User: The target is the molybdopterin synthase sulfur carrier subunit from a Phycisphaerae bacterium.

Target sequence: MAEDKLSCKVLFFAAAAEAVGEREQTITVGIGSTVADVFDHFASMHTALTSLQQTCAFAIDEKLVHIDTEVTDGCTMAVLPPVSGG

Starting minibinder: QDYESEKFSLSHVKMMIKNLKATIEQLEKILKTGKKEGPFAKFSRKELKEDLKFYKKVLAMYQEVLALKQ

Advisor: All structures and binding effects here are predicted by computation, not measured.

User: The first candidate is F54I, in the binder's second helix, where Phe54 touches the target's Phe13, Glu62, Ala78 and Leu80. What happens?

Advisor: The modelled interface is about as good as before, so the starting design stays. Ile54 keeps target Phe13 and Leu80 but loses Glu62 and Ala78, suggesting that an aromatic ring is dispensable here.

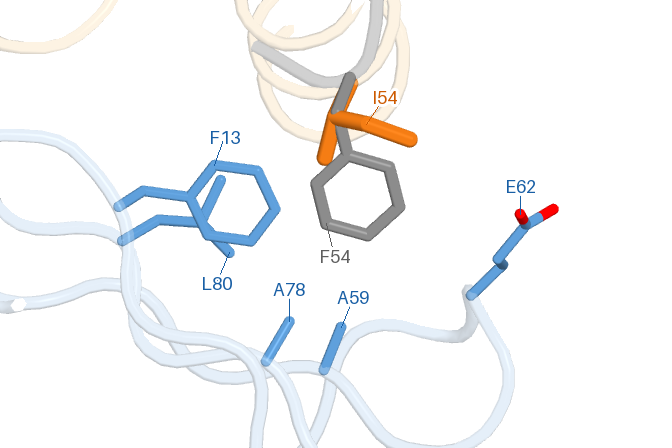
F54I, with the old side chain gray, the new one orange, and target residues including Phe13 and Leu80 blue. In every panel, a dashed line is a polar contact in that particular model; a bond that most other predictions lack is treated as absent in the text.

User: What about F54M, replacing the same ring against target Phe13 and Leu80?

Advisor: This is predicted to boost binding and becomes the best design so far. Met54 touches the same residues as isoleucine, while binder Tyr55 gains contact with target Ala14. A flexible, unbranched chain may fit this hydrophobic patch more comfortably.

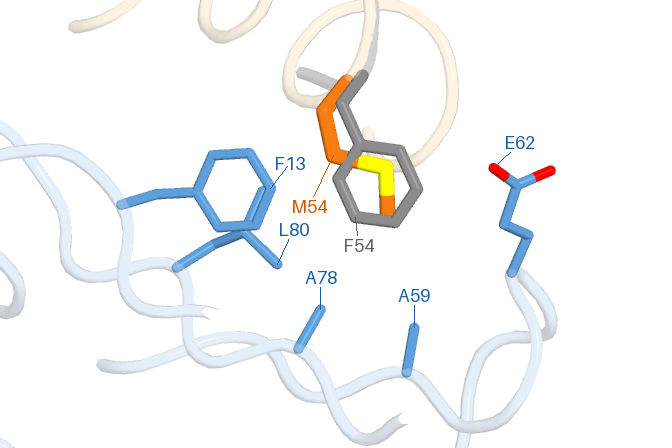
F54M beside target Phe13, Glu62, Ala78 and Leu80.

User: Binder Lys7, in the N-terminal loop, rests against target His66. How does K7Y fare?

Advisor: The modelled interface deteriorates, so Lys7 stays. Tyr7 still touches His66, leaving the decline unexplained by contacts. Losing the positive charge near target Asp68, the lysine's salt-bridge partner in the starting design, may matter.

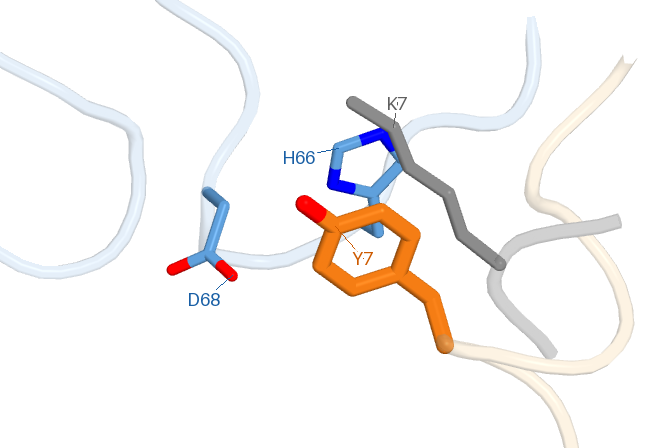
K7Y near target His66 and Asp68.

User: Met61, in the binder's second helix, lies against target Glu62, Lys63 and Leu64. What does M61A do?

Advisor: Predicted binding hardly moves, and the mutation is not kept. Ala61 reaches only Leu64, while binder Met54 picks up target Glu62, perhaps offsetting the loss.

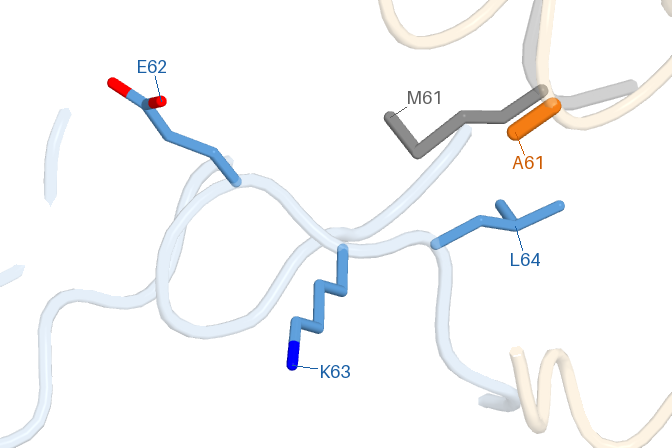
M61A beside target Glu62, Lys63 and Leu64.

User: In the same helix, Glu47 touches target Arg23. And E47D?

Advisor: The modelled interface holds steady, and Glu47 remains. Asp47 touches Arg23 and forms a salt bridge with it, but either acid probably offers similar charge attraction.

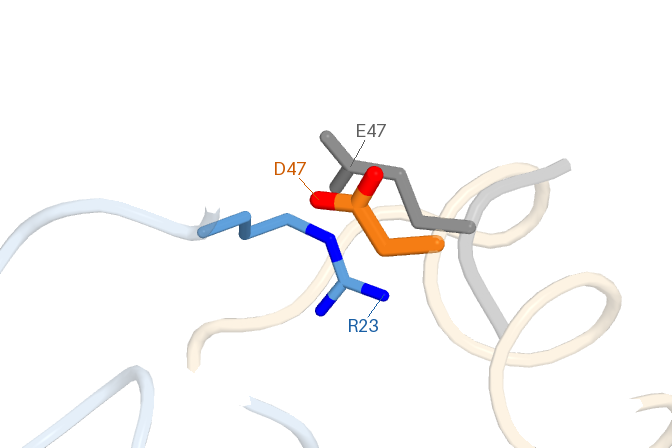
E47D next to target Arg23.

User: Binder loop residue Phe8 sits against target Leu64 and His66. What comes of F8D?

Advisor: Expected binding is much the same, so this candidate is set aside. Asp8 trades that packing for a hydrogen bond to His66. Binder Tyr3 gains contact with target Val65 and His66, including a hydrogen bond to the latter, which may compensate for the missing ring.

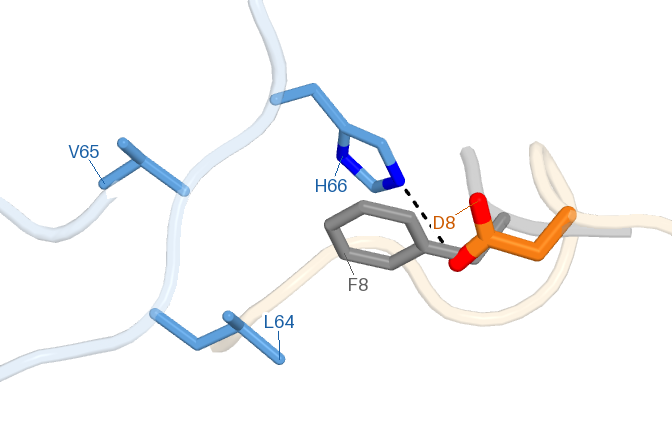
F8D with target Leu64, Val65 and His66.

User: Gln26, in the binder's first helix, meets target Val83. Does Q26M change anything?

Advisor: The modelled interface is no better or worse, and Gln26 stays. Met26 also meets Val83, so extra hydrophobicity seems to add little here.

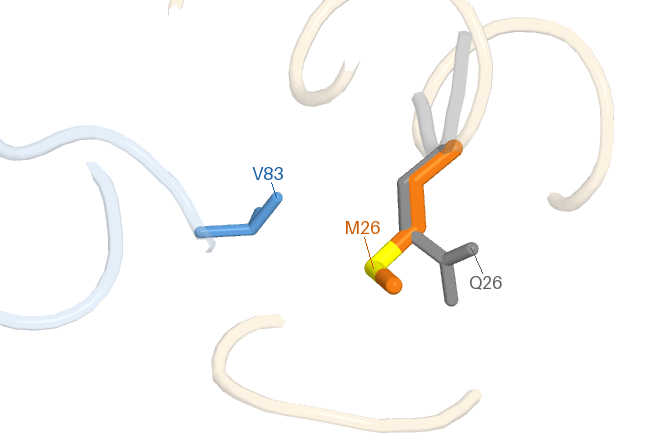
Q26M beside target Val83.

User: Asp51, in the binder's second helix, touches target Phe13 and forms a salt bridge with Arg23. What about D51Y?

Advisor: Predicted binding stays level, and the mutation is dropped. Tyr51 loses the salt bridge but keeps Phe13, touches target Ala14 and hydrogen-bonds to its backbone. These gains may balance the lost charge pair.

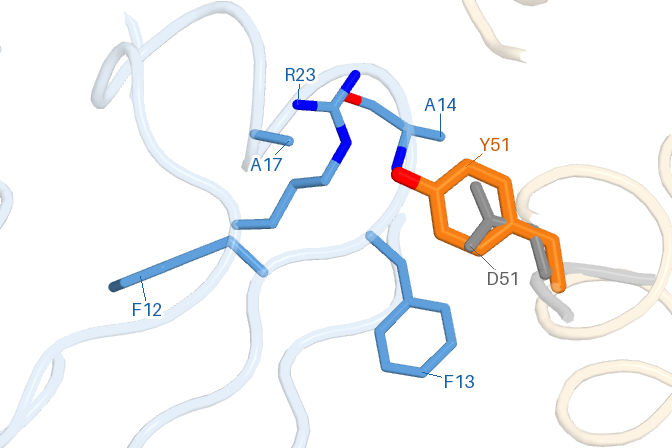
D51Y among target Phe13, Ala14 and Arg23.

User: Pro39, in the loop between the binder's helices, contacts target Ala15. How does P39I do?

Advisor: The modelled interface improves, making this the best design so far, with F54M retained. Ile39 reaches target Ala14, Ala15 and Glu18, although binder Phe43 loses target Ala17. The larger hydrophobic side chain probably covers this alanine-rich surface better.

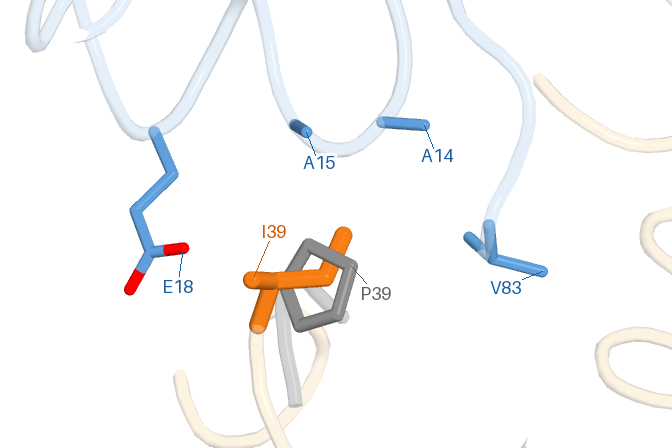
P39I near target Ala14, Ala15, Glu18 and Val83.

User: Binder loop residue Ser44 has no lasting contact with the target. What follows from S44T?

Advisor: No real change in binding is predicted, so Ser44 stays. Thr44 does not engage the target either, which likely explains the indifference.

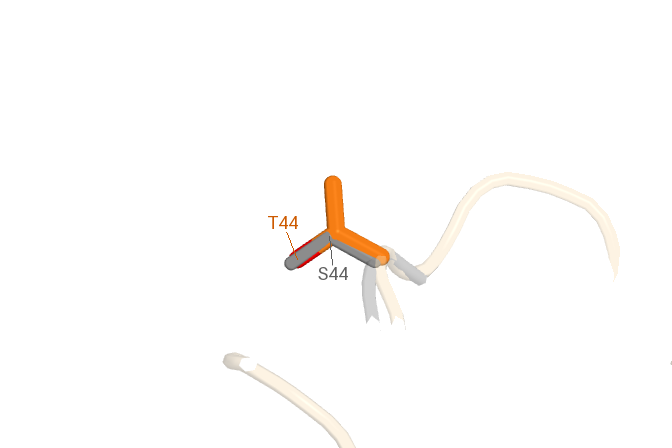
S44T, with no target residue close enough to draw.

User: Binder Asp51 now hydrogen-bonds to the backbone of target Ala14, besides touching Phe13 and pairing with Arg23. What does D51A do?

Advisor: It is predicted to diminish binding and is rejected. Ala51 retains only Phe13. Target Arg23 pairs with binder Glu47 instead of Glu50, and binder Tyr55 loses target Ala14. Unlike tyrosine, alanine offers no side-chain hydrogen bond in exchange for the salt bridge, a plausible reason for the decline.

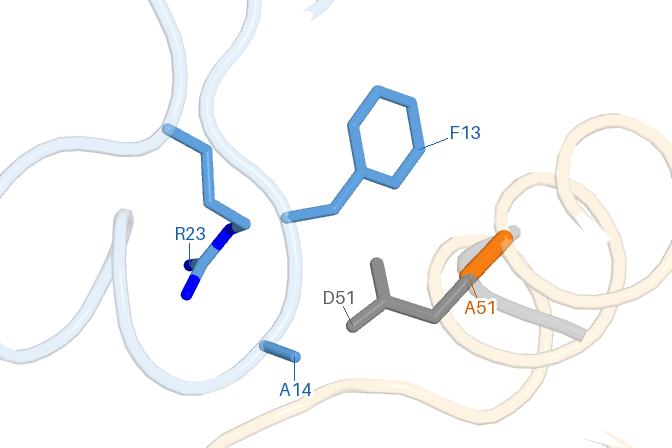
D51A beside target Phe13, Ala14 and Arg23.

User: And D51E, starting from those same contacts with target Phe13, Ala14 and Arg23?

Advisor: The modelled interface comes out about even, so the best design so far is unchanged. Glu51 preserves the packing, hydrogen bond and salt bridge, suggesting that the site accommodates either acid.

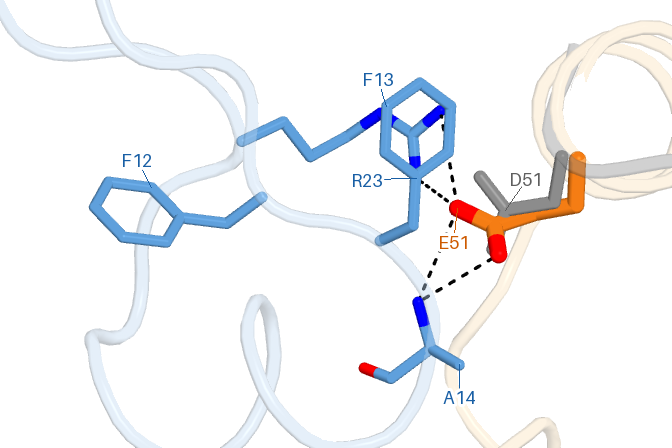
D51E with target Phe12, Phe13, Ala14 and Arg23.

User: The next candidate combines F8D, D51E, K53R and M61Q. Binder Phe8 touches target Leu64 and His66, and Asp51 has the contacts just described. In the binder's second helix, Lys53 has no persistent target partner, while Met61 touches target Glu62, Lys63 and Leu64. What is the result?

Advisor: Together they are predicted to boost binding, and all are carried into the best design so far. Asp8 hydrogen-bonds to target His66, and binder Tyr3 again gains target Val65 and His66, while binder Glu4 loses its hydrogen bonds. Glu51 keeps the aspartate's contacts. Arg53 forms a salt bridge with target Glu62. Gln61 hydrogen-bonds to the backbone of target Glu62 and Leu64 while still touching Lys63 and Leu64.

F8D and D51E were each neutral alone, so the new polar contacts at 53 and 61 are a plausible explanation. Neither K53R nor M61Q is tested separately, however, so no single mutation earns the credit.

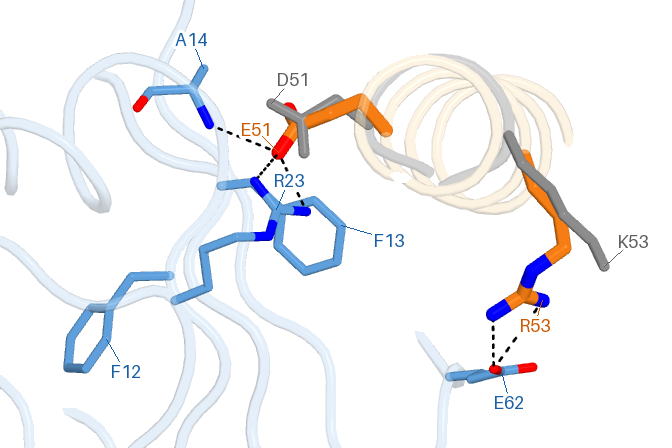
D51E and K53R with target Phe13, Ala14, Arg23 and Glu62.

User: Binder loop residue Glu4 now only grazes target His66. How about E4D?

Advisor: Expected binding is essentially unchanged, and Glu4 stays. Asp4 makes a backbone hydrogen bond to His66, but binder Tyr3 and Asp8 lose their hydrogen bonds to that histidine, so the exchange may cancel out.

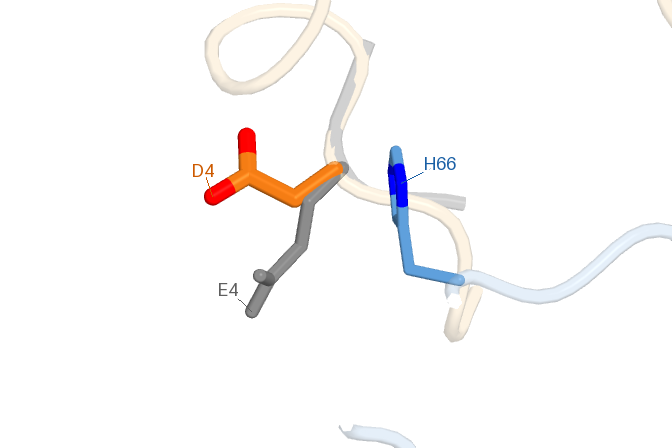
E4D next to target His66.

User: Binder Gln26 now just brushes target Val83. What does Q26K bring?

Advisor: The modelled interface neither improves nor deteriorates appreciably, so the mutation is left out. Lys26 rests against Val83, and binder Ile39 regains a contact with target Glu18. Apparently these contacts add little.

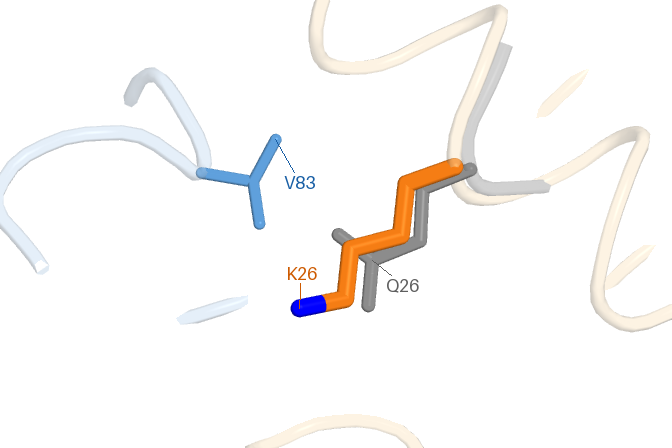
Q26K beside target Val83.

User: Another candidate combines Y3W, D8N, T23K and E47D. In the binder's N-terminal loop, Tyr3 touches target Leu64, Val65 and His66, and both Tyr3 and Asp8 hydrogen-bond to that histidine. Thr23, in the binder's first helix, touches target Val83 and hydrogen-bonds to its backbone. Binder Glu47 pairs with target Arg23. How does it fare?

Advisor: The modelled interface deteriorates, and none of these mutations is kept. Trp3 and Asn8 have no stable hold on the target, Lys23 touches target Pro82 instead of Val83, and binder Lys7 loses its salt bridge to target Asp68. Asp47 still pairs with Arg23. The loosened loop and lost backbone hydrogen bond are likely causes, though their effects cannot be separated.

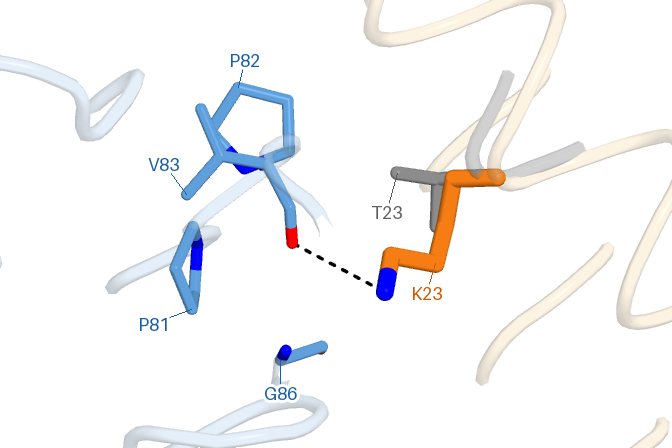
T23K near target Pro81, Pro82, Val83 and Gly86.

User: Ala22, in the binder's first helix, makes no consistent target contact. What about A22N?

Advisor: Predicted binding remains similar, so Ala22 stays. Asn22 only skims target Val83, probably too lightly to matter.

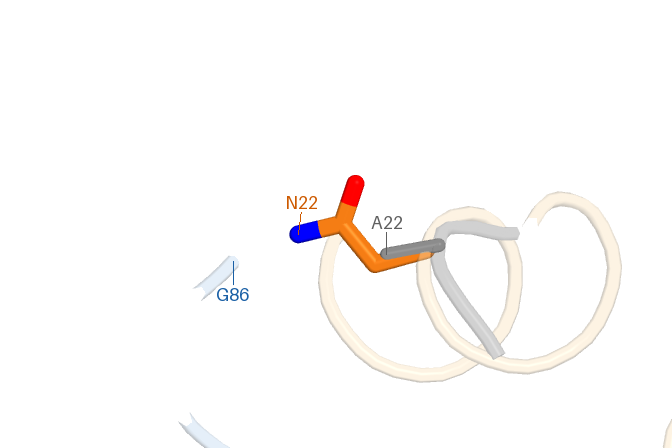
A22N with target Gly86.

User: Which design is best overall, and what does this target want from a binder?

Advisor: The best design carries F8D, P39I, D51E, K53R, F54M and M61Q. Its interface is confidently predicted and is modelled as far better than the starting one.

Final sequence: QDYESEKDSLSHVKMMIKNLKATIEQLEKILKTGKKEGIFAKFSRKELKEELRMYKKVLAQYQEVLALKQ

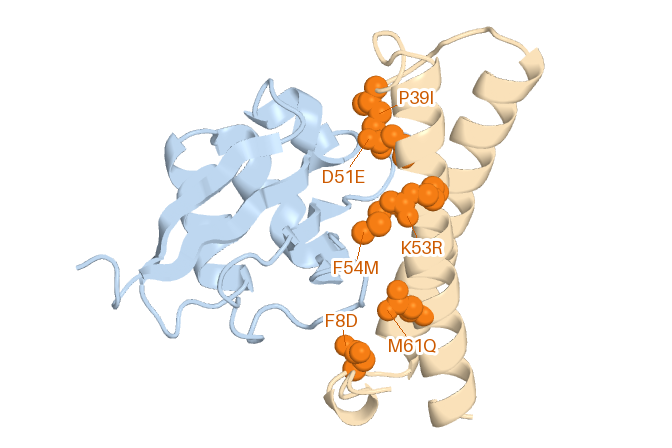
The final complex, with the target pale blue, the binder pale orange and the mutated side chains as orange spheres.

The predictions favor a hydrophobic center, with binder Met54, Tyr55 and Val58 covering the patch formed by target Phe13 and Leu80. Methionine does better at 54 than phenylalanine or isoleucine. Nearby, target Ala14 and Ala15 suit isoleucine at binder position 39, alongside Phe40 and Phe43.

Around that center, they favor matched polar groups. Acids at binder positions 47 and 51 pair with target Arg23, binder Arg53 and Lys57 pair with target Glu62, and binder Thr23, Glu51, Tyr55 and Gln61 hydrogen-bond to the target's backbone. Binder Tyr3, Lys7 and Asp8 hold the region around target His66 and Asp68. Several of these roles rest on modelled contacts or combined mutations alone.

The predictions argue against alanine at binder position 51, tyrosine at 7, and disrupting the N-terminal loop contacts together with Thr23. The substitutions tried at binder positions 4, 22, 26 and 44 offer no clear predicted gain.